The target was a GlcG/HbpS family heme-binding protein from Neptunomonas.

Target sequence: MKQVTTKKAVLFLGCVLLSGLTFAKDLPTVEVLPIELAQKIAKAAYKNCVEQGATPSVSIVDQQGTLMYFQRGENAGPHSAKTSFRKAYTAATLKMPTSTFAAFVDMPKFSQLAKMGDDILLLTGGLPIINKSAVIGGIGISGAPSPELEEKCAADALASEFK

Starting binder: SMLEKFKKFLKFLEENSEPEEEKELFNFIGKSKTLEEQIEKMEEVMKIADEEMKKFLEILKKSVKYLLKQQN

A model of the two together, with the target as the first chain:
């Protein structure tokens, strides 16, 4: 009697463990941009722009476009904080350099581009942050003399700090 | 995925282009199955494109090249 009861308990425990393992392995995962890496990228991008005579605003967002890190140069214009965020948001959520859209946004036949949302800004100076094939965040820069310089500052920082 | 977002943008450009030839070029590029194939198709279209279309395709190609470079 007791030996049969003991064998039933062992078999029951084994079935429970197998069932638990099957359920747990179906959950999706996402890569998260670590805050220390976000800070390194932003500081390198800022330094790259300083070497070119600019002191801009730099924003880093996560893959959902939520602000992770922000820094502003003392002489960055008053609009640059929000603009840098919107460029980062746009790059992260649309998963492309913001320069992709900038040439098209002012053409009348593509006027719907300008209506994509309050945080979307289709100006050059935003880049997605990519690990392998996933966009894990975005960087945006505003307050340098040209949007092309802003994009270059960001691209060079990603190459030096993340590659 | 980056490919699907780019394909959505190409579809937008196709739908809002007026000349049927321009629509067909964006459709051709938009049927690519990889980012590498998109670049190849854009380069093929550039051989027959007018100056305005070439300017658009250079911008798009630069963007896709950025995405490819960062995947490593």
């Amino acid at each position: 009697m007791k030996q049969v009861t003991t064998k039933k308990a062992v078999l029951f425990l084994g079935c429970v463990l197998l069932s638990g393992l099957t359920f747990a392995k179906d959950l999706p995962t996402v890569e998260v941009l670590p805050i220390e890496l976000a800070q390194k990228i932003a500081k390198a991008a800022y330094k790259n722009c300083v070497e070119q005579g600019a002191t801009p605003s730099v924003s880093i967002v996560d893959q959902q476009g939520t602000l992770m890190y922000f820094q502003r140069g003392e002489n960055a214009g008053p609009h640059s904080a929000k603009t840098s965020f919107r460029k980062a948001y746009t790059a992260a959520t649309l998963k492309m350099p913001t320069s992709t859209f900038a040439a098209f946004v002012d053409m009348p036949k593509f006027s719907q581009l300008a209506k994509m949302g309050d945080d979307i800004l289709l100006l050059t100076g935003g880049l997605p942050i990519i690990n392998k094939s996933a966009v894990i965040g975005g960087i945006g820069i505003s307050g340098a003399p040209s949007p092309e310089l802003e994009e270059k500052c960001a691209a060079d920082a990603l190459a030096s700090e993340f590659k | 995925s980056m490919l699907e977002k780019f394909k959505k943008f190409l579809k937008f450009l196709e739908e809002n282009s007026e000349p049927e030839e321009e629509k067909e070029l964006f459709n051709f590029i938009g049927k690519s199955k990889t980012l590498e194939e998109q670049i190849e198709k854009m380069e093929e279209v550039m051989k027959i494109a007018d100056e305005e279309m070439k300017k658009f395709l250079e911008i798009l190609k630069k963007s896709v090249k950025y995405l490819l470079k960062q995947q490593n």

All structures and binding effects here were computed, and none was tested experimentally.

## Variant 1

Phe9Met + Ile59Glu changed two binder residues: Phe9 lay against target Thr100, Phe101, Phe104 and Leu113, and Ile59 against Thr100. Binding was expected to decrease sharply relative to the starting binder, which remained the parent sequence. No reliable pose emerged. Losing the ring or burying a charge could have been responsible.

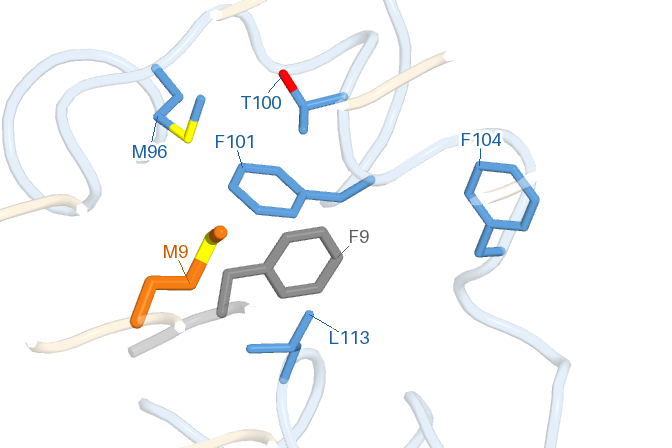
Phe9Met near target Thr100, Phe101 and Phe104, with the old side chain gray, the new one orange and target residues blue. Each close-up shows one of several predicted models, with close polar atoms joined by dashes; a bond that most other predictions lack is treated as absent in the text.

## Variant 2

Phe56Lys + Leu67Phe replaced residues touching target Phe104 and Met107, and Met96, respectively. The pair strengthened predicted binding and entered the parent sequence. Lys56 kept the Phe104 contact and formed a salt bridge with target Asp106, while Phe67 added target Pro97, Pro128 and Ile130. Either gain might have outweighed the contacts lost by binder Met2.

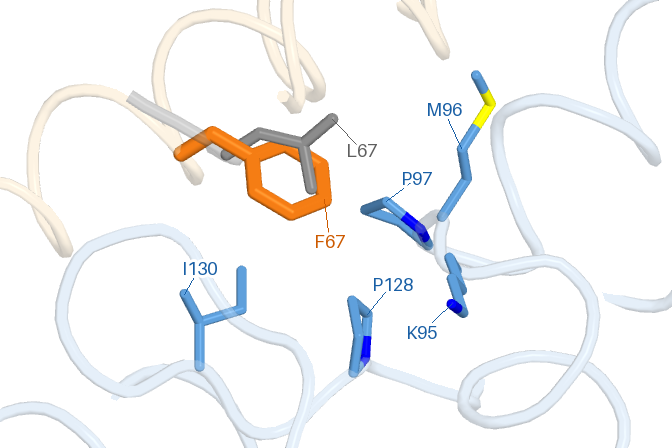
Leu67Phe beside target Met96, Pro97, Pro128 and Ile130.

## Variant 3

Phe9Leu + Glu18Gln + Lys56Phe altered the ring facing target Phe101, a loop residue grazing target Pro108, and the partner of target Asp106. Predicted binding worsened greatly. The binder could not be placed with confidence, plausibly because both the Phe9 ring and the salt bridge were gone.

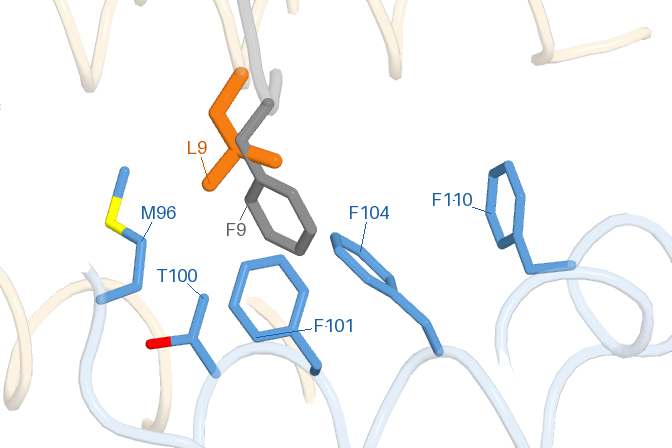
Phe9Leu among target Met96, Phe101, Phe104 and Phe110.

## Variant 4

Met2Leu + Ser17Ala changed peripheral residues: Met2 brushed target Lys95 and Ser133, and Ser17 brushed target Met107. Binding was expected to decrease relative to the parent sequence. Leu2 settled against Ser133 and Ala17 stayed marginal, so the contacts did not explain the decline.

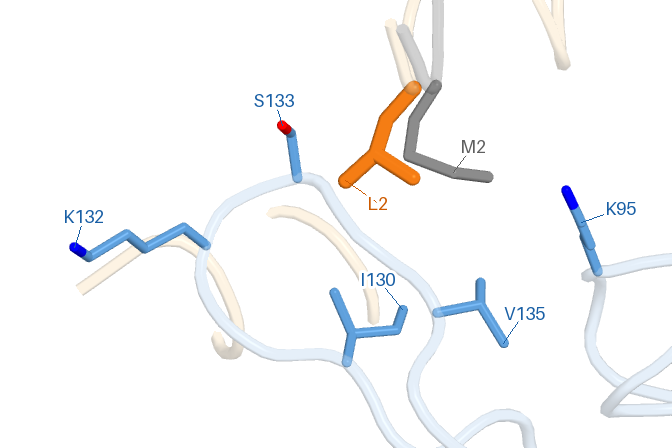
Met2Leu near target Lys95, Ile130 and Ser133.

## Variant 5

In Asn16Glu + Tyr66Leu, the outgoing asparagine touched target Lys109. The tyrosine covered target Leu127, Pro128 and Ile130 and hydrogen-bonded to the Pro128 backbone. The changes greatly weakened modeled binding. Glu16 still touched Lys109, but Leu66 shifted to target Glu151, suggesting that the tyrosine's ring and hydroxyl had anchored helix 4.

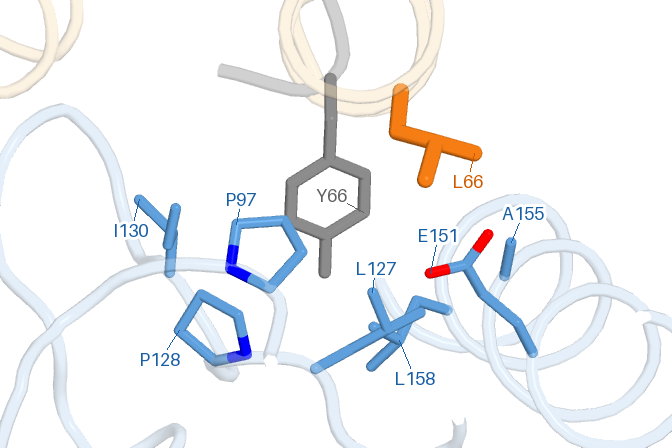
Tyr66Leu with target Leu127, Pro128 and Glu151.

## Variant 6

Lys56Glu reversed the charge of the residue contacting target Phe104 and Asp106. Computed binding worsened greatly, and no dependable pose was found. The likely cause was repulsion from Asp106 in place of attraction.

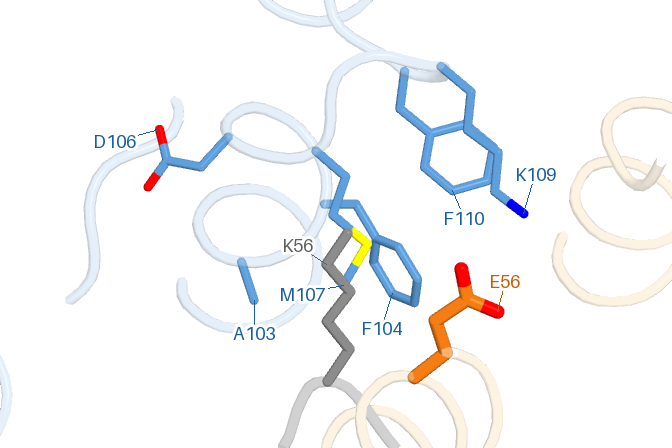
Lys56Glu beside target Phe104 and Asp106.

## Variant 7

Gln70Met replaced a polar side chain resting on target Ile130. Binding was expected to stay about level, and the parent sequence was retained. Methionine made the same contact, so hydrophobicity alone apparently added little.

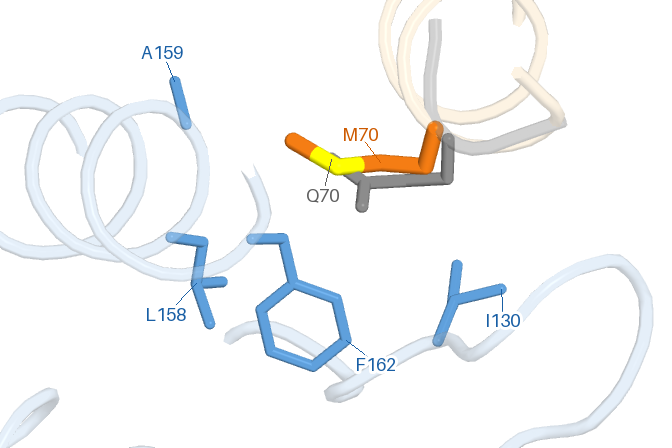
Gln70Met near target Ile130, Leu158 and Phe162.

## Variant 8

Glu18Asp + Tyr66Ile shortened the loop residue near target Pro108 and replaced the ring hydrogen-bonded to target Pro128. The pair greatly weakened predicted binding. Asp18 had no lasting contact, and Ile66 moved to target Glu151 and Ala155. As with leucine, an aliphatic side chain seemed unable to stand in for tyrosine.

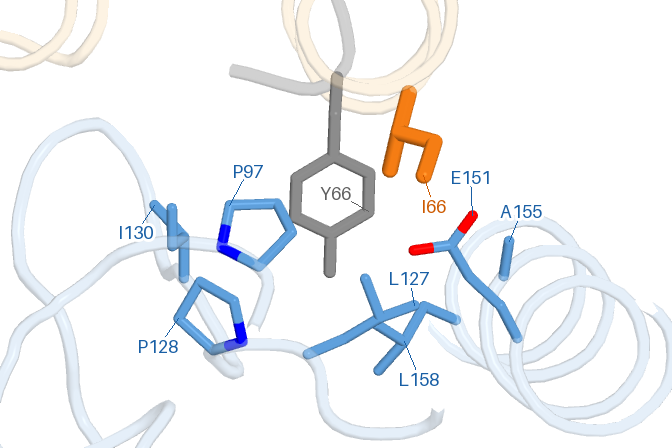
Tyr66Ile with target Pro128, Glu151 and Ala155.

## Variant 9

Phe12Ile + Leu13Met changed helix 1, where Phe12 met target Phe110 and Leu113, and Leu13 met target Phe104. Modeled binding worsened. Ile12 traded Leu113 for target Lys109, while Met13 also reached target Met107 and Phe110. That wider reach perhaps failed to offset the missing ring.

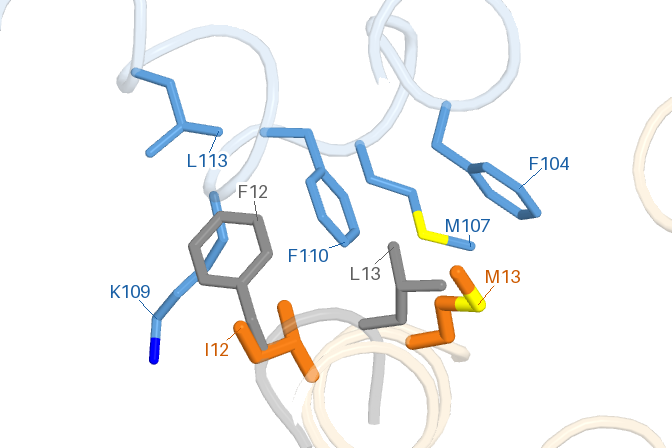
Phe12Ile + Leu13Met against target Phe104, Phe110 and Leu113.

## Variant 10

Met2Tyr + Phe9Met + Lys56Arg replaced a residue skimming target Ser133, the ring among the target's phenylalanines, and the lysine paired with target Asp106. Binding was expected to decrease steeply. Tyr2 touched Ser133 and Arg56 preserved the salt bridge, but Met9 lost target Phe101 and Phe104. This suggested, without isolating, a need for the ring.

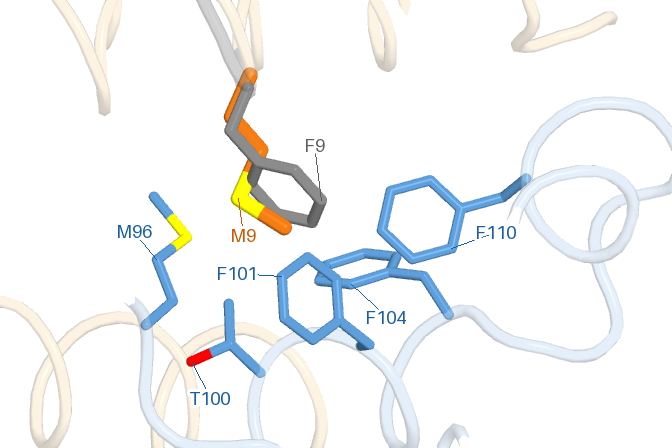
Phe9Met among target Phe101, Phe104 and Phe110.

## Variant 11

Leu60Met + Gln70Phe changed a residue at the edge of target Thr100 and Phe104, and another on target Ile130. The pair left predicted binding essentially unchanged and was not kept. Met60 engaged Phe104, and Phe70 added target Leu158 and Ala159, yet the extra contacts brought no evident benefit.

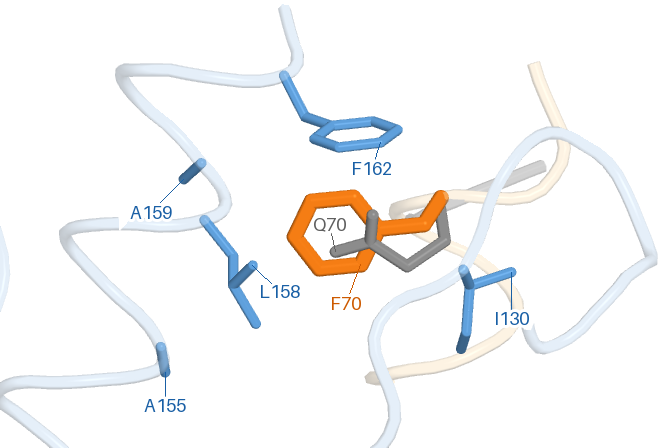
Gln70Phe beside target Ile130, Leu158 and Ala159.

## Variant 12

Before Met2Leu + Lys69Phe + Gln70Met, Met2 grazed target Lys95 and Ser133, Lys69 had no stable partner, and Gln70 touched target Ile130. Predicted binding improved, and this variant became the parent sequence. Leu2 contacted Ile130 and Ser133, Phe69 reached target Ala159 and Lys163, and Met70 added target Leu158, Phe162 and Lys163, with a backbone hydrogen bond to the last. Because the earlier variants carrying Met2Leu or Gln70Met had brought no gain, Phe69 or the combination probably mattered.

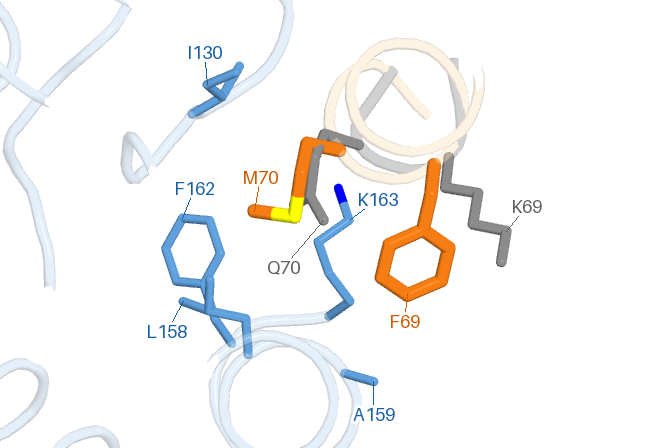
Lys69Phe + Gln70Met against target Leu158, Ala159, Phe162 and Lys163.

## Variant 13

Lys5Asn + Met42Ile replaced a lysine lying against target Lys95 and a helix 3 residue without a regular target contact. The pair strengthened computed binding and was carried forward. Asn5 hydrogen-bonded to the Lys95 backbone, while Ile42 stayed off the interface. Relief of like-charge repulsion may have helped, although Ile42 could have acted within the binder.

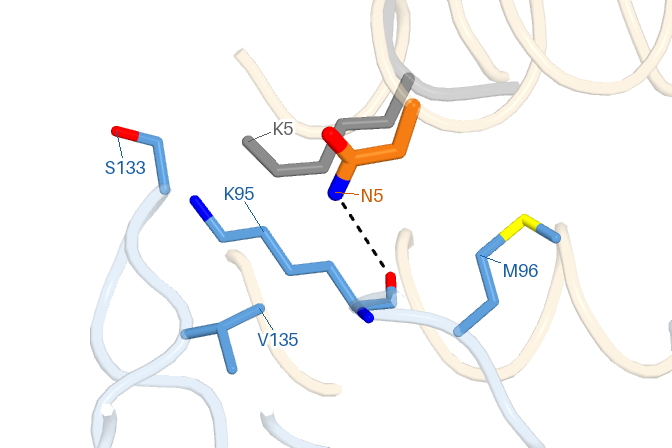
Lys5Asn near target Lys95 and Met96.

## Variant 14

Asn5Asp + Glu22Met + Lys56Ile changed residues that respectively bonded to target Lys95, brushed target Met107 and paired with target Asp106. Modeled binding worsened greatly. Asp5 lost the hydrogen bond, Met22 found no partner, and Ile56 retained only target Phe104. Losing the polar interactions probably contributed, since neither the Asp5 nor the Ile56 side chain could donate a hydrogen bond.

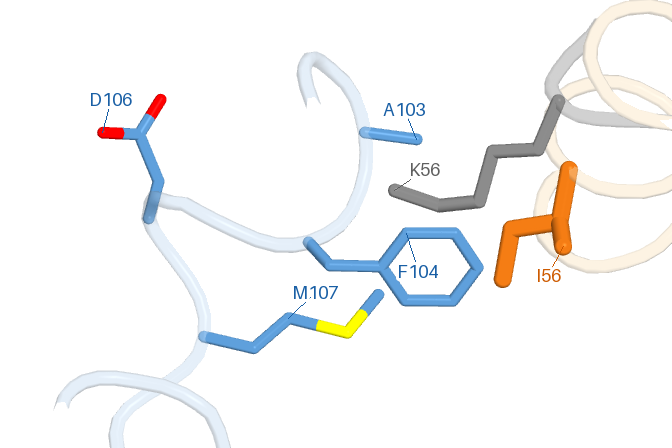
Lys56Ile beside target Ala103, Phe104 and Asp106.

## Variant 15

Before Phe6Ile + Phe12Tyr + Leu60Ile, Phe6 touched target Met96, Phe12 touched target Phe110 and Leu113, and Leu60 skimmed target Thr100. Binding was expected to stay roughly level, and the changes were dropped. Ile6 kept Met96, Tyr12 exchanged its packing for a hydrogen bond to the target Lys109 backbone, and Ile60 met target Phe104. Gains and losses may have canceled.

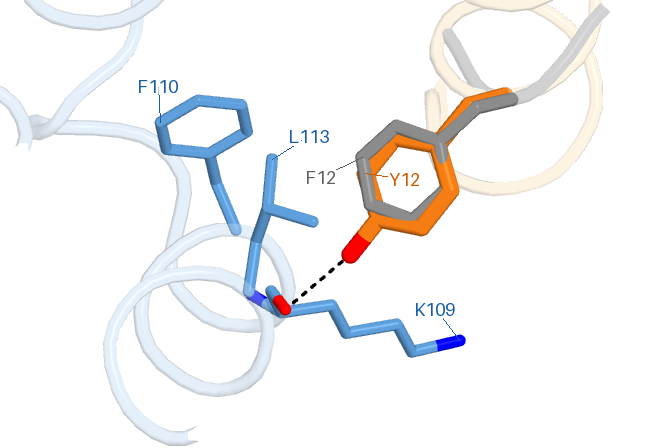
Phe12Tyr with target Lys109, Phe110 and Leu113.

## Variant 16

Leu2Glu put a charge where leucine had touched target Ile130 and Ser133. It weakened predicted binding. Glu2 kept only Ser133, and binder Asn5 lost its hydrogen bond. A carboxylate was presumably a poor neighbor for nonpolar Ile130.

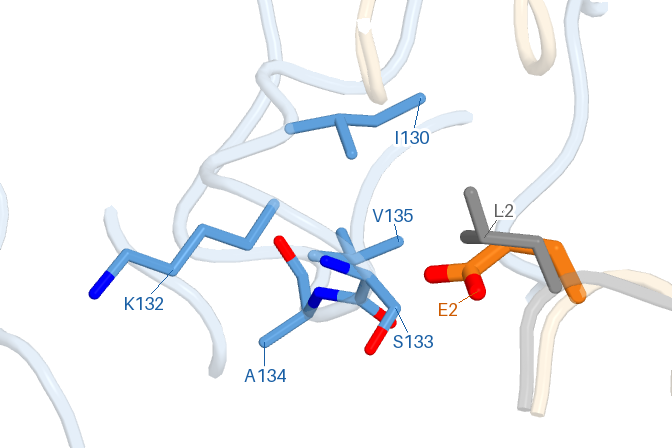
Leu2Glu near target Ile130 and Ser133.

## Variant 17

Phe67Asn replaced a ring spanning target Met96, Pro97, Pro128 and Ile130. Computed binding improved, and the change joined the parent sequence. Asn67 kept Ile130 and hydrogen-bonded to the target Lys95 backbone, while binder Asn5 gave up its own bond there and touched Met96. A small amide may have suited this accessible backbone better than a bulky ring.

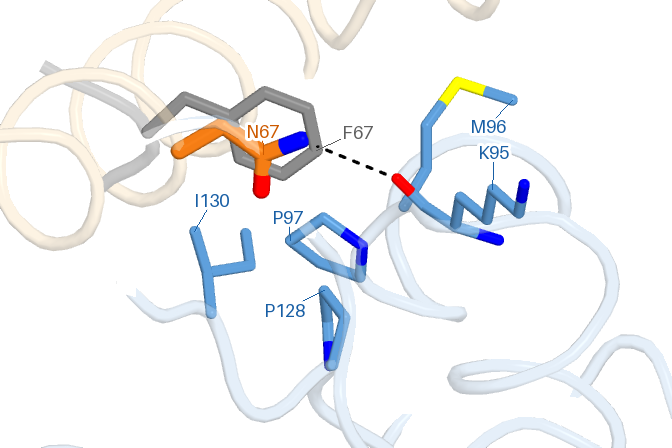
Phe67Asn beside target Lys95, Met96 and Ile130.

## Variant 18

Before Leu2His + Leu13Arg + Gln71Arg, Leu2 rested on target Ile130 and Ser133, Leu13 on target Phe104 and Met107, and Gln71 on target Lys132. Binding was expected to decrease sharply. Arg71 kept its contact, but His2 and Arg13 disengaged and binder Phe9 lost Phe104. The polar replacements probably disrupted the hydrophobic face of helix 1.

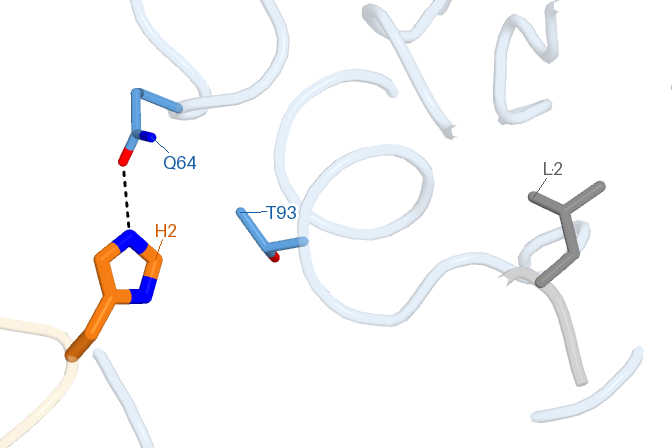
Leu2His with target Gln64 and Thr93, the old binder overlaid on the new pose.

## What the predictions favored

Variant 17 was the best design, with far better predicted binding than the start. It carried Met2Leu + Lys5Asn + Met42Ile + Phe56Lys + Leu67Asn + Lys69Phe + Gln70Met.

Final binder: SLLENFKKFLKFLEENSEPEEEKELFNFIGKSKTLEEQIEKIEEVMKIADEEMKKKLEILKKSVKYNLFMQN

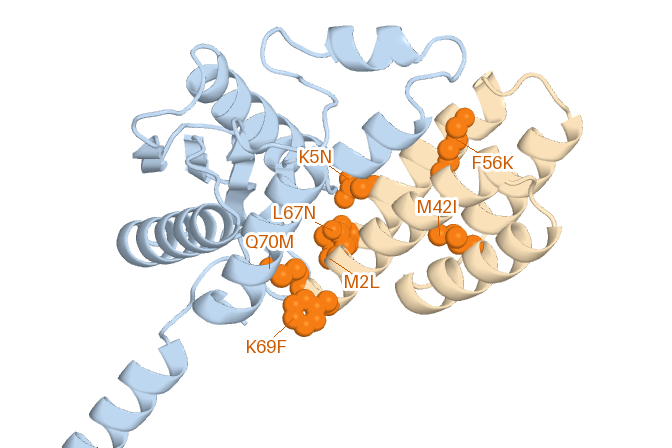
The final complex, with the target pale blue, the binder pale orange and the changed side chains as orange spheres.

On binder helix 1, the predictions favored aromatic Phe9 against target Phe101 and Phe104, supported by Phe12 and Leu13, although Tyr12 was tolerated in combination. Leucine outperformed glutamate at binder position 2, and neutral Asn5 was part of a favorable pair.

On helix 4, they favored a positive residue at 56 facing target Asp106, Tyr66 bonding to the target Pro128 backbone, and Asn67 bonding to the target Lys95 backbone. Hydrophobic Phe69 and Met70 together extended the interface over the target's C-terminal end.

They disfavored an acid at binder position 2 or 56, and variants with an aliphatic residue at 9 or 66 or arginine at 13, though these last changes were only tried alongside others.